# Substitutions in an antibody Fv against hydroxyisourate hydrolase

Target, hydroxyisourate hydrolase: MSAGLTTHVLDTSQEGPASGVEVTLQRVDRSGETETLTAGTTNDDGRLDEPLLGPDEMESGTYQLVFDVGRYYRDGPGGSSFLETVPVRFVIDEPDEQYHVPLLLSPGGYTTYRGS

Starting Fv, with heavy chain (HC) and light chain (LC) each numbered sequentially: VH: QVQLQQSDAELVKPGASVKISCKASGYSVTDFPMHWAKQKPEQGLEWIGYISFDNGKTKYNEKFKGKATLTADKSSSTAYMQLNSLTSEDSAVYFCKRGLLGHWGQGTTLTVSS VL: DIQMTQSPASLSVSVGETVTITCRASENVGNRLAWYQQKQGKSPQLLVYAGYLLEDGVPSRFSGSGSGTQYSLKINSLQSEDFGSYYCQHSKNHRLTFGGGTRLEIK

Modelled complex:
Amino acid sequence: MSAGLTTHVLDTSQEGPASGVEVTLQRVDRSGETETLTAGTTNDDGRLDEPLLGPDEMESGTYQLVFDVGRYYRDGPGGSSFLETVPVRFVIDEPDEQYHVPLLLSPGGYTTYRGS
Amino acid sequence: QVQLQQSDAELVKPGASVKISCKASGYSVTDFPMHWAKQKPEQGLEWIGYISFDNGKTKYNEKFKGKATLTADKSSSTAYMQLNSLTSEDSAVYFCKRGLLGHWGQGTTLTVSS
Amino acid sequence: DIQMTQSPASLSVSVGETVTITCRASENVGNRLAWYQQKQGKSPQLLVYAGYLLEDGVPSRFSGSGSGTQYSLKINSLQSEDFGSYYCQHSKNHRLTFGGGTRLEIK
């Protein structure tokens, strides 16, 4: 398996992928300051068209994904949202491994984990 | 406040070497690599390479391998770029910059003249 | 090895006009794309990062767009302080490459 960082956004209230969710990847320093490495919007499958980090970009460190779920809900049929952004801070300590960090959304909450 | 203070302008002869410094303050230098770029008068920017303060890892633009050598001193928070075998083509302004985005030094002008 | 082709090389335009500068990468850079403004004698200043995100303090008349291999910087309602040089930069694979630059001159 190739090393890299990916995500997948699912909307449990629609029982399917969440398309159009803006996702930002940040590197986090020891003081908590961030540097944005890339950003993108989920496709019809709830995935990004490119990995957030490719194999040659994997490095040990602290990272944060920021999901703009408020915009997603406001652009959808409901027209409003409780959640605005969902930050997920995590560590990569084995840069030769694959990391998958999906987000399961509902209007009032979310679940994230290291998947496969 | 993040600040990158570069050494003063240099006037040198062809064939010589020069070492340009970039002193960082306002952040932990081990958190970001230091990048270097070259800008000739009235021309665009060229990436030279980077160095990590943490472990000394470097990566170079192939064009500058053998020309530039990057080093870093964690204890003084200072990155260095040595340029060897200078020719008039090396006359340029050289910048250090922190990480992938933003925060540039003020530039160091190098003039190679006989 | 990723080449960045930036166009146009120069523009002469009037205050109030809308300007679009483009940058094409030789391969997909995955929104690892920044735009800088450089005034003569100064260091570059970040305008846009991640292809479309606006840096804090940059006027909203600036915007970035695009993805993959094609990116654009748009300046709506050009102001006199906007003249100078503009550069795109990719950062894919922790390597940086700059576009050739665009000199924006006020007519």

Every structure and binding effect here is a computed estimate, presumably a sensible one, and none has been measured.

## Design 1: LC L53→K

What does lysine do in place of this CDR-L2 leucine?

Prediction: The design scores far below the starting Fv, which serves as the reference until outscored. LC L53 only grazes target E22, T24, T36 and A39. Lysine might seem a natural partner for the glutamate, yet no reliable binding arrangement emerges. The leucine's faint contacts do not explain so large a loss.

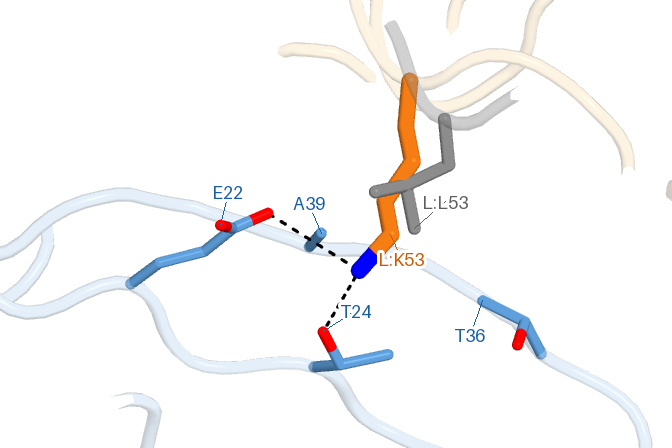
LC L53→K beside target E22, T24, T36 and A39, with the old side chain gray, the new one orange and target residues blue. Throughout, dashed lines are the polar contacts of just the one model drawn; the text follows the consensus of the predictions, so the two can differ.

## Design 2: HC D31→N + HC L100→W

How does a neutral amide in CDR-H1 fare alongside tryptophan in CDR-H3?

Prediction: The pair is computed to be strongly unfavorable. HC D31 lies against the like-charged target D29, but also forms a salt bridge with target R30 and hydrogen-bonds to its backbone. HC L100 brushes target E35 and L37. The variant cannot be placed with confidence. Losing the salt bridge or crowding the site with tryptophan could each be responsible.

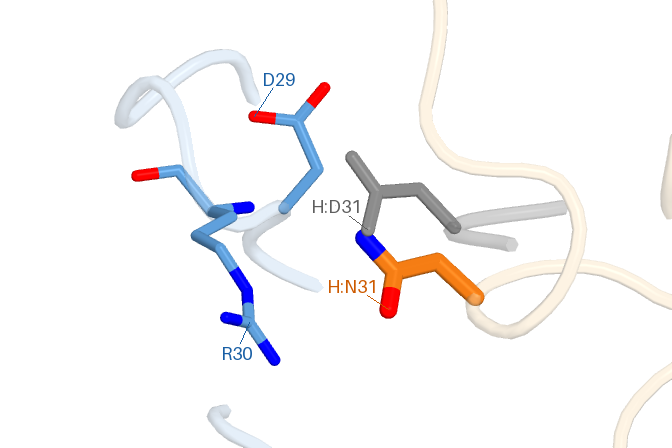
HC D31→N with target D29 and R30.

## Design 3: LC G30→A

What follows from adding a methyl group in CDR-L1?

Prediction: Predicted affinity decreases. The backbone of LC G30 hydrogen-bonds to target T38. Alanine gives up that bond and rests against target E50, while HC S28 gains a hydrogen bond to target R30. Glycine may permit a loop shape that presents the backbone to the target, an advantage the new contacts apparently do not replace.

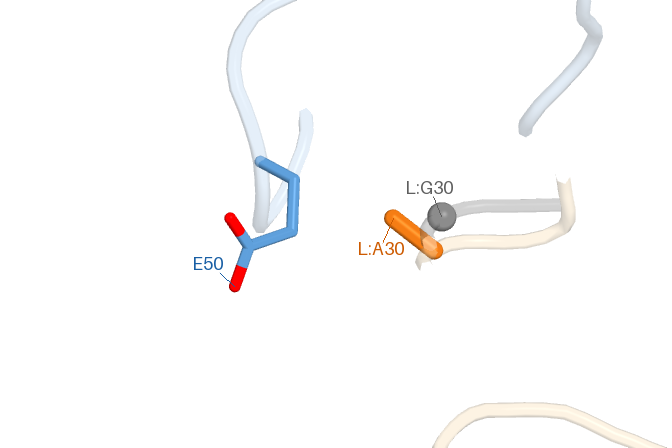
LC G30→A with target E50.

## Design 4: LC R32→P

What happens when proline replaces this CDR-L1 arginine?

Prediction: The calculation heavily disfavors it. LC R32 packs against target T38, hydrogen-bonds to the backbone of target L52 and forms a salt bridge with target E57. With proline, the complex has no dependable geometry. Proline lacks arginine's reach, charge and hydrogen-bond donors and may also distort the loop, so an anchor is probably lost.

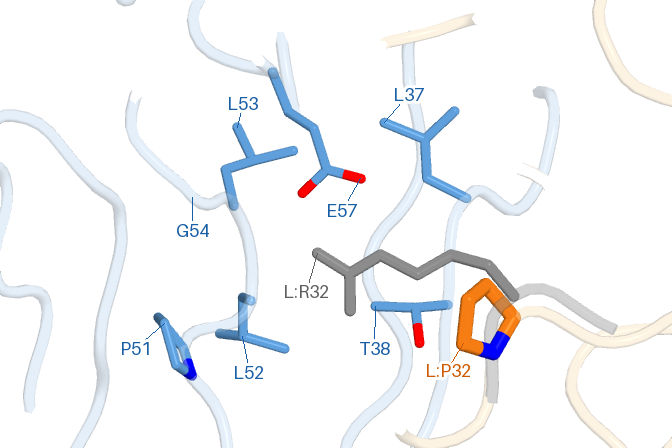
LC R32→P overlaid on the reference pose, with target L37, T38, P51, L52, L53, G54 and E57.

## Design 5: LC A50→W + LC Y52→F

How does CDR-L2 respond to gaining a large ring and losing a hydroxyl?

Prediction: Together these are expected to hurt badly. LC A50 fits against target T38 and A39, while LC Y52 contacts target E22 and A39 and hydrogen-bonds to the glutamate. No convincing complex is found for the variant. Tryptophan may be too big for the alanine's space, and phenylalanine cannot make the hydrogen bond, but their effects are not separated.

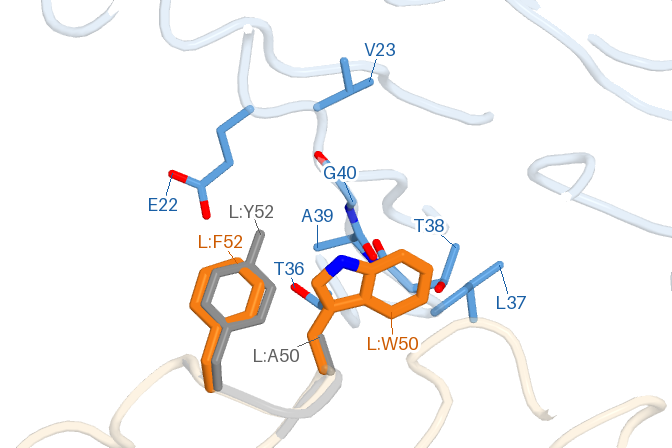
LC A50→W + LC Y52→F overlaid on the reference pose, with target E22, V23 and T36 through G40.

## Design 6: LC N31→T

What is the effect of a branched polar side chain at this CDR-L1 position?

Prediction: This design scores below the reference. Threonine keeps the asparagine's hydrogen bond to the backbone of target A39, packs against that residue and adds a hydrogen bond to target T38. However, LC G30 loses its own bond to target T38, and LC N28 stops packing against target E50. The local gain seems to come at the neighbors' expense.

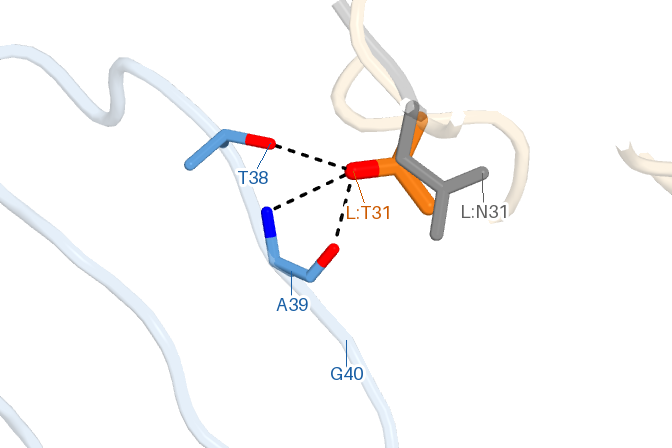
LC N31→T with target T38, A39 and G40.

## Design 7: LC N31→D

What if the same asparagine becomes an acid of similar shape?

Prediction: The substitution is computed to be unfavorable. Aspartate hydrogen-bonds to target T41 instead of the A39 backbone and sits near the negative target E22. The Fv shifts, and HC D31 gains a backbone hydrogen bond to target R27, but LC N28 loses its packing against target E50 and LC R32 its bond to target L52. Charge repulsion plausibly drives the move.

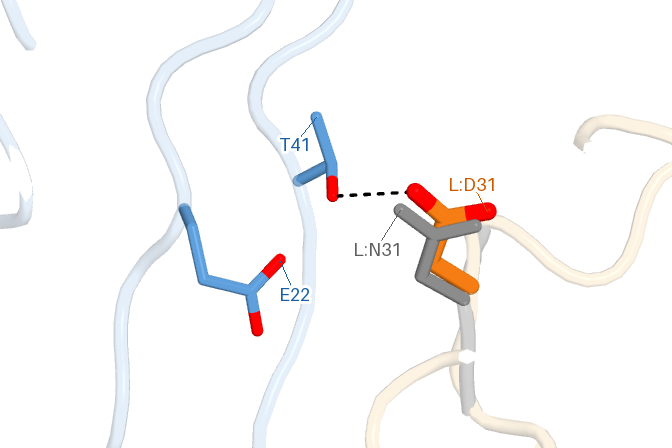
LC N31→D with target E22 and T41, the earlier binder overlaid on the new pose.

## Design 8: HC L100→S + LC N93→K

How do serine in CDR-H3 and lysine in CDR-L3 fare together?

Prediction: Predicted affinity decreases sharply. In the reference, HC L100 lightly touches target E35 and L37, while LC N93 rests against target D56 and bonds through its backbone to target E57. Although lysine looks suited to those acids, the variant's placement is uncertain. The contacts do not reveal which substitution is responsible.

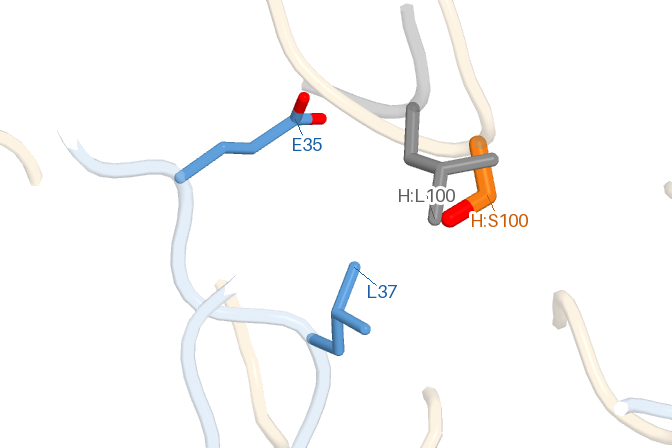
HC L100→S with target E35 and L37.

## Design 9: LC H94→Y

What comes of exchanging one aromatic ring for another in CDR-L3?

Prediction: The calculation favors tyrosine, and this design becomes the reference. Like histidine, LC Y94 hydrogen-bonds to the backbone of target E57 and lies against target E57 and E59. The larger ring may cover that surface better, but the contacts are the same and do not themselves explain the gain.

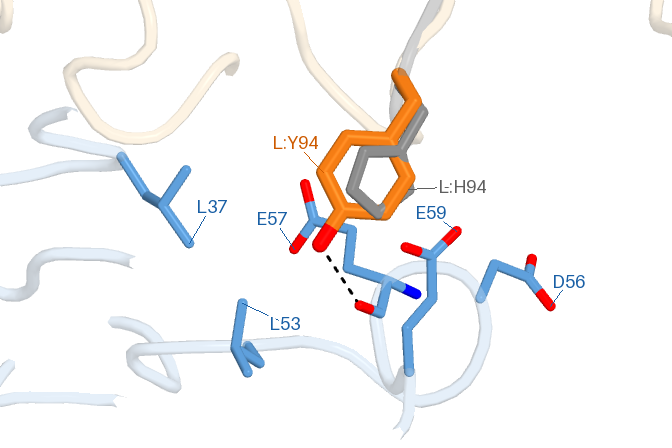
LC H94→Y with target L37, L53, D56, E57 and E59.

## Design 10: LC Y49→E + LC Y94→E

What happens when a framework tyrosine and the CDR-L3 tyrosine both become glutamate?

Prediction: The result scores far below the reference. LC E49 hydrogen-bonds to target T36, where tyrosine packs. LC E94 loses the ring's contacts and brings negative charge close to target E59. LC N93 also loses its backbone bond to target E57, though LC L53 gains packing against target A39. Repulsion from the acidic loop is a likely contributor, but neither substitution is tested alone.

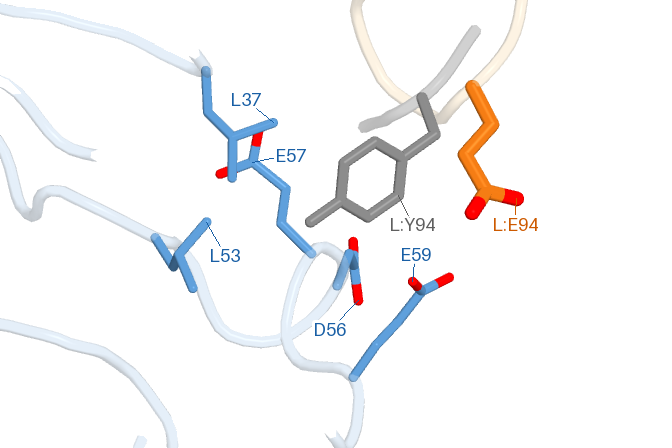
LC Y94→E with target L37, L53, D56, E57 and E59.

## Design 11: LC K92→R + LC N93→G

How does CDR-L3 fare with arginine followed by glycine?

Prediction: Predicted affinity increases, and both substitutions join LC Y94 in the reference. LC K92 hardly reaches target E57, whereas arginine forms a salt bridge with it. LC G93 keeps the backbone hydrogen bond to the same glutamate, which requires no side chain. Glycine's flexibility may help arginine into position, so the gain belongs to the pair.

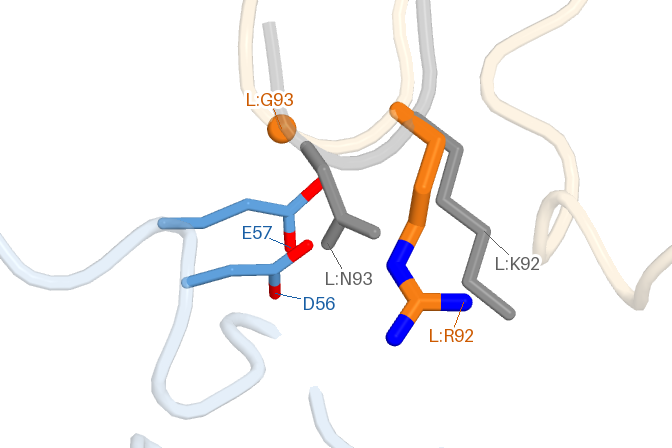
LC K92→R + LC N93→G with target D56 and E57.

## Design 12: LC R92→G

What if LC position 92 becomes glycine as well?

Prediction: This is expected to hurt greatly. The side chain that pairs with target E57 is gone, and the Fv has no well-defined position on the target. That suggests the salt bridge matters, although consecutive glycines could also leave the loop too mobile.

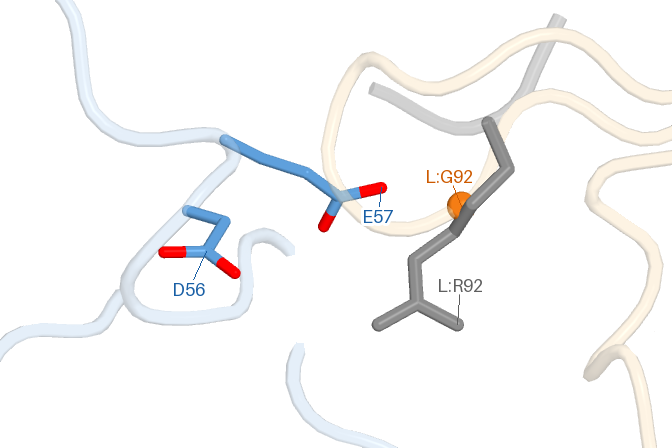
LC R92→G with target D56 and E57.

## Design 13: LC Y52→I + LC L53→K

How does lysine at LC position 53 behave with isoleucine next door?

Prediction: The combination is strongly disfavored by the calculation. LC Y52 hydrogen-bonds to target E22 and packs against target A39, while isoleucine makes no lasting contact. LC K53 now forms a salt bridge with target E22, and both it and LC A50 pack against target A39. Elsewhere, HC K57 loses a salt bridge with target E59. A new charge pair is no guarantee: both designs containing this lysine score poorly.

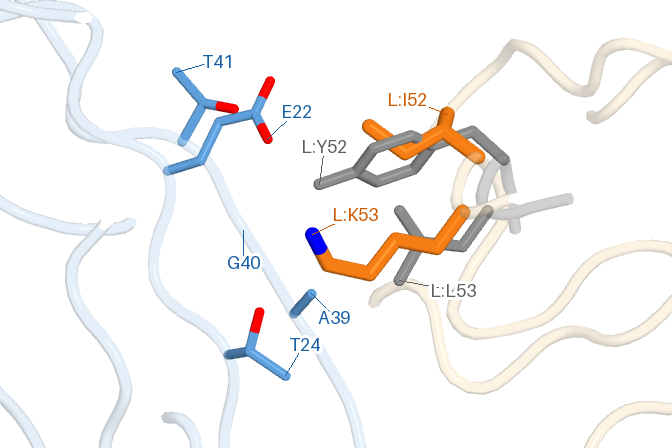
LC Y52→I + LC L53→K with target E22, T24, A39, G40 and T41.

## Design 14: LC R92→L + LC Y94→H

What results from leucine at LC position 92 with histidine back at 94?

Prediction: Predicted affinity drops steeply. Leucine only skims target E57 and cannot form arginine's salt bridge. Histidine still lies against target E57 and E59, but its hydrogen bond goes to E59 instead of the E57 backbone. The HC K57 salt bridge to target E59 and LC R32's packing against target T38 also disappear. Designs 9 and 12 suggest that both substitutions may contribute.

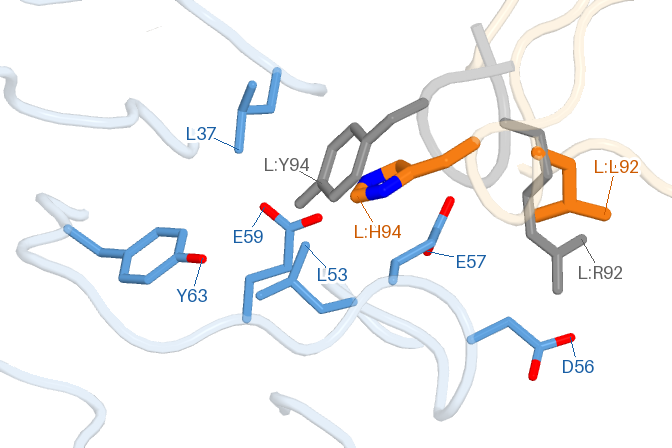
LC R92→L + LC Y94→H with target L37, L53, D56, E57, E59 and Y63.

## Design 15: HC M34→I

What does a swap between hydrophobic residues do in CDR-H1?

Prediction: It is computed to be roughly neutral, and the reference keeps methionine. Neither side chain makes sustained contact with the target, which fits the outcome. A salt bridge appears between HC R98 and target E33, without a clear overall benefit.

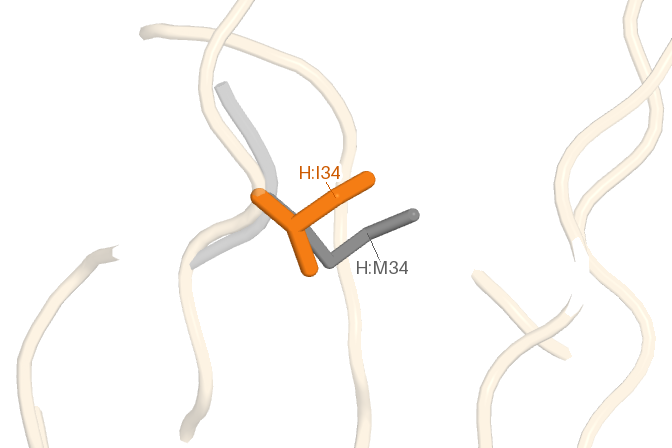
HC M34→I, with no target residue near enough to be drawn.

## Design 16: HC L100→R

What is the effect of a positive charge at this CDR-H3 position?

Prediction: Arginine is computed to be highly unfavorable. In the current reference, HC L100 packs against target E35 and hydrogen-bonds to it through the backbone. The variant yields no trustworthy complex, despite the acids nearby. Leucine's size and nonpolar shape may suit this spot, which would also fit the paired designs containing tryptophan and serine.

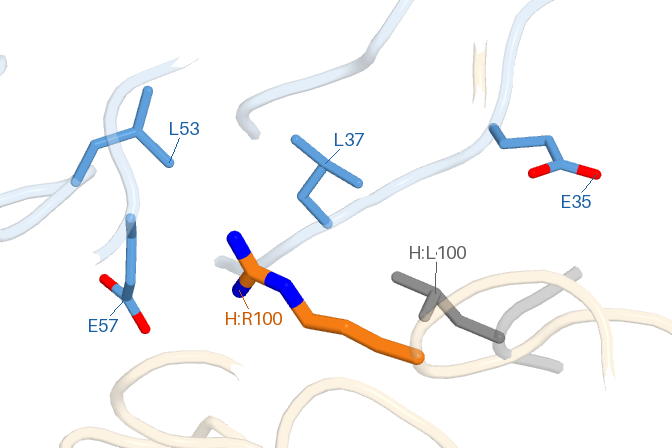
HC L100→R with target E35, L37, L53 and E57.

## Design 17: HC D31→G

What happens when this CDR-H1 aspartate becomes glycine?

Prediction: The design scores above the reference and replaces it. By this stage HC D31 still presses against the like-charged target D29 but no longer has its starting bonds to target R30. Glycine only grazes target D29, and HC F32 gains packing against target E33, while LC N28 loses packing against target E50. Relief of repulsion is a plausible cause. Asparagine also removes the charge in design 2, but there it comes with a tryptophan and at the cost of a salt bridge.

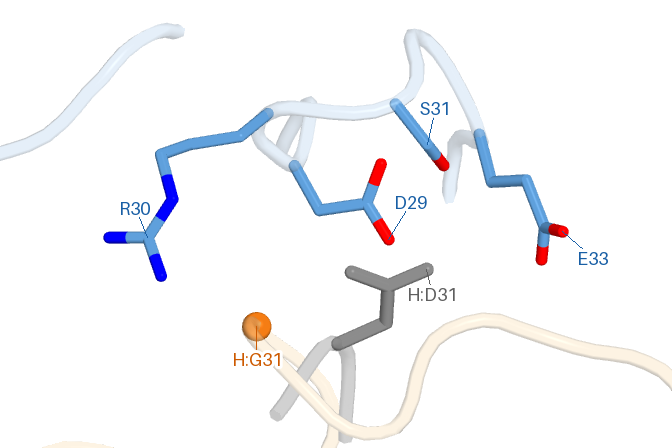
HC D31→G with target D29, R30, S31 and E33.

## HC D31→G + LC K92→R + LC N93→G + LC H94→Y

Design 17 is the best overall. It scores far above the starting Fv, and its interface is predicted with confidence.

Its sequence: VH: QVQLQQSDAELVKPGASVKISCKASGYSVTGFPMHWAKQKPEQGLEWIGYISFDNGKTKYNEKFKGKATLTADKSSSTAYMQLNSLTSEDSAVYFCKRGLLGHWGQGTTLTVSS VL: DIQMTQSPASLSVSVGETVTITCRASENVGNRLAWYQQKQGKSPQLLVYAGYLLEDGVPSRFSGSGSGTQYSLKINSLQSEDFGSYYCQHSRGYRLTFGGGTRLEIK

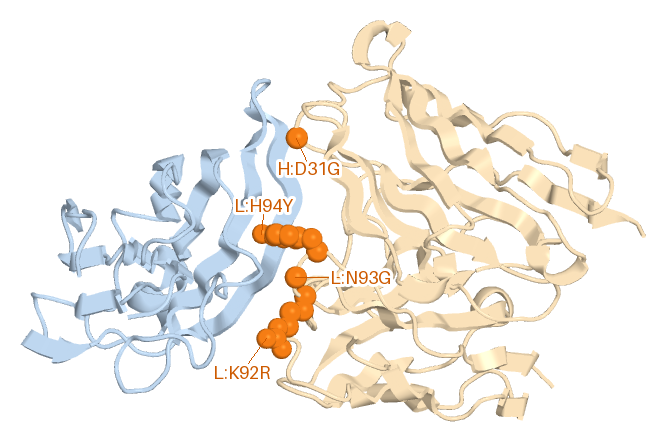
The whole final complex, with the target pale blue, the binder pale orange and side chains that differ from the start as orange spheres.

## What this target wants from a binder

The predictions favor positive side chains at particular places around the target's acids. In the final model, LC R32 pairs with target E57, LC R92 with target D56 (E57 in earlier designs), HC K57 with target E59 and HC R98 with target E33. Along the acidic loop, tyrosine is preferred at LC position 94, and glycine serves at LC 93 beside the arginine.

Against the target's strands, the favored design keeps its original packing and hydrogen bonds. LC G30 and N31 bond to target T38 and A39, small LC A50 fits against both, and aromatic LC Y49 covers target T36. LC Y52 offers its hydroxyl to target E22. Target E35 is held by packing from HC F32 and L100 and by the backbones of HC L100 and L101.

The calculation disfavors acids facing acids, as at HC 31, LC 31 and probably LC 94, along with removing arginine from LC 32 or 92, enlarging LC G30 or branching LC N31. Positive charge alone is not enough, since lysine at LC 53 and arginine at HC 100 both sharply lower predicted affinity.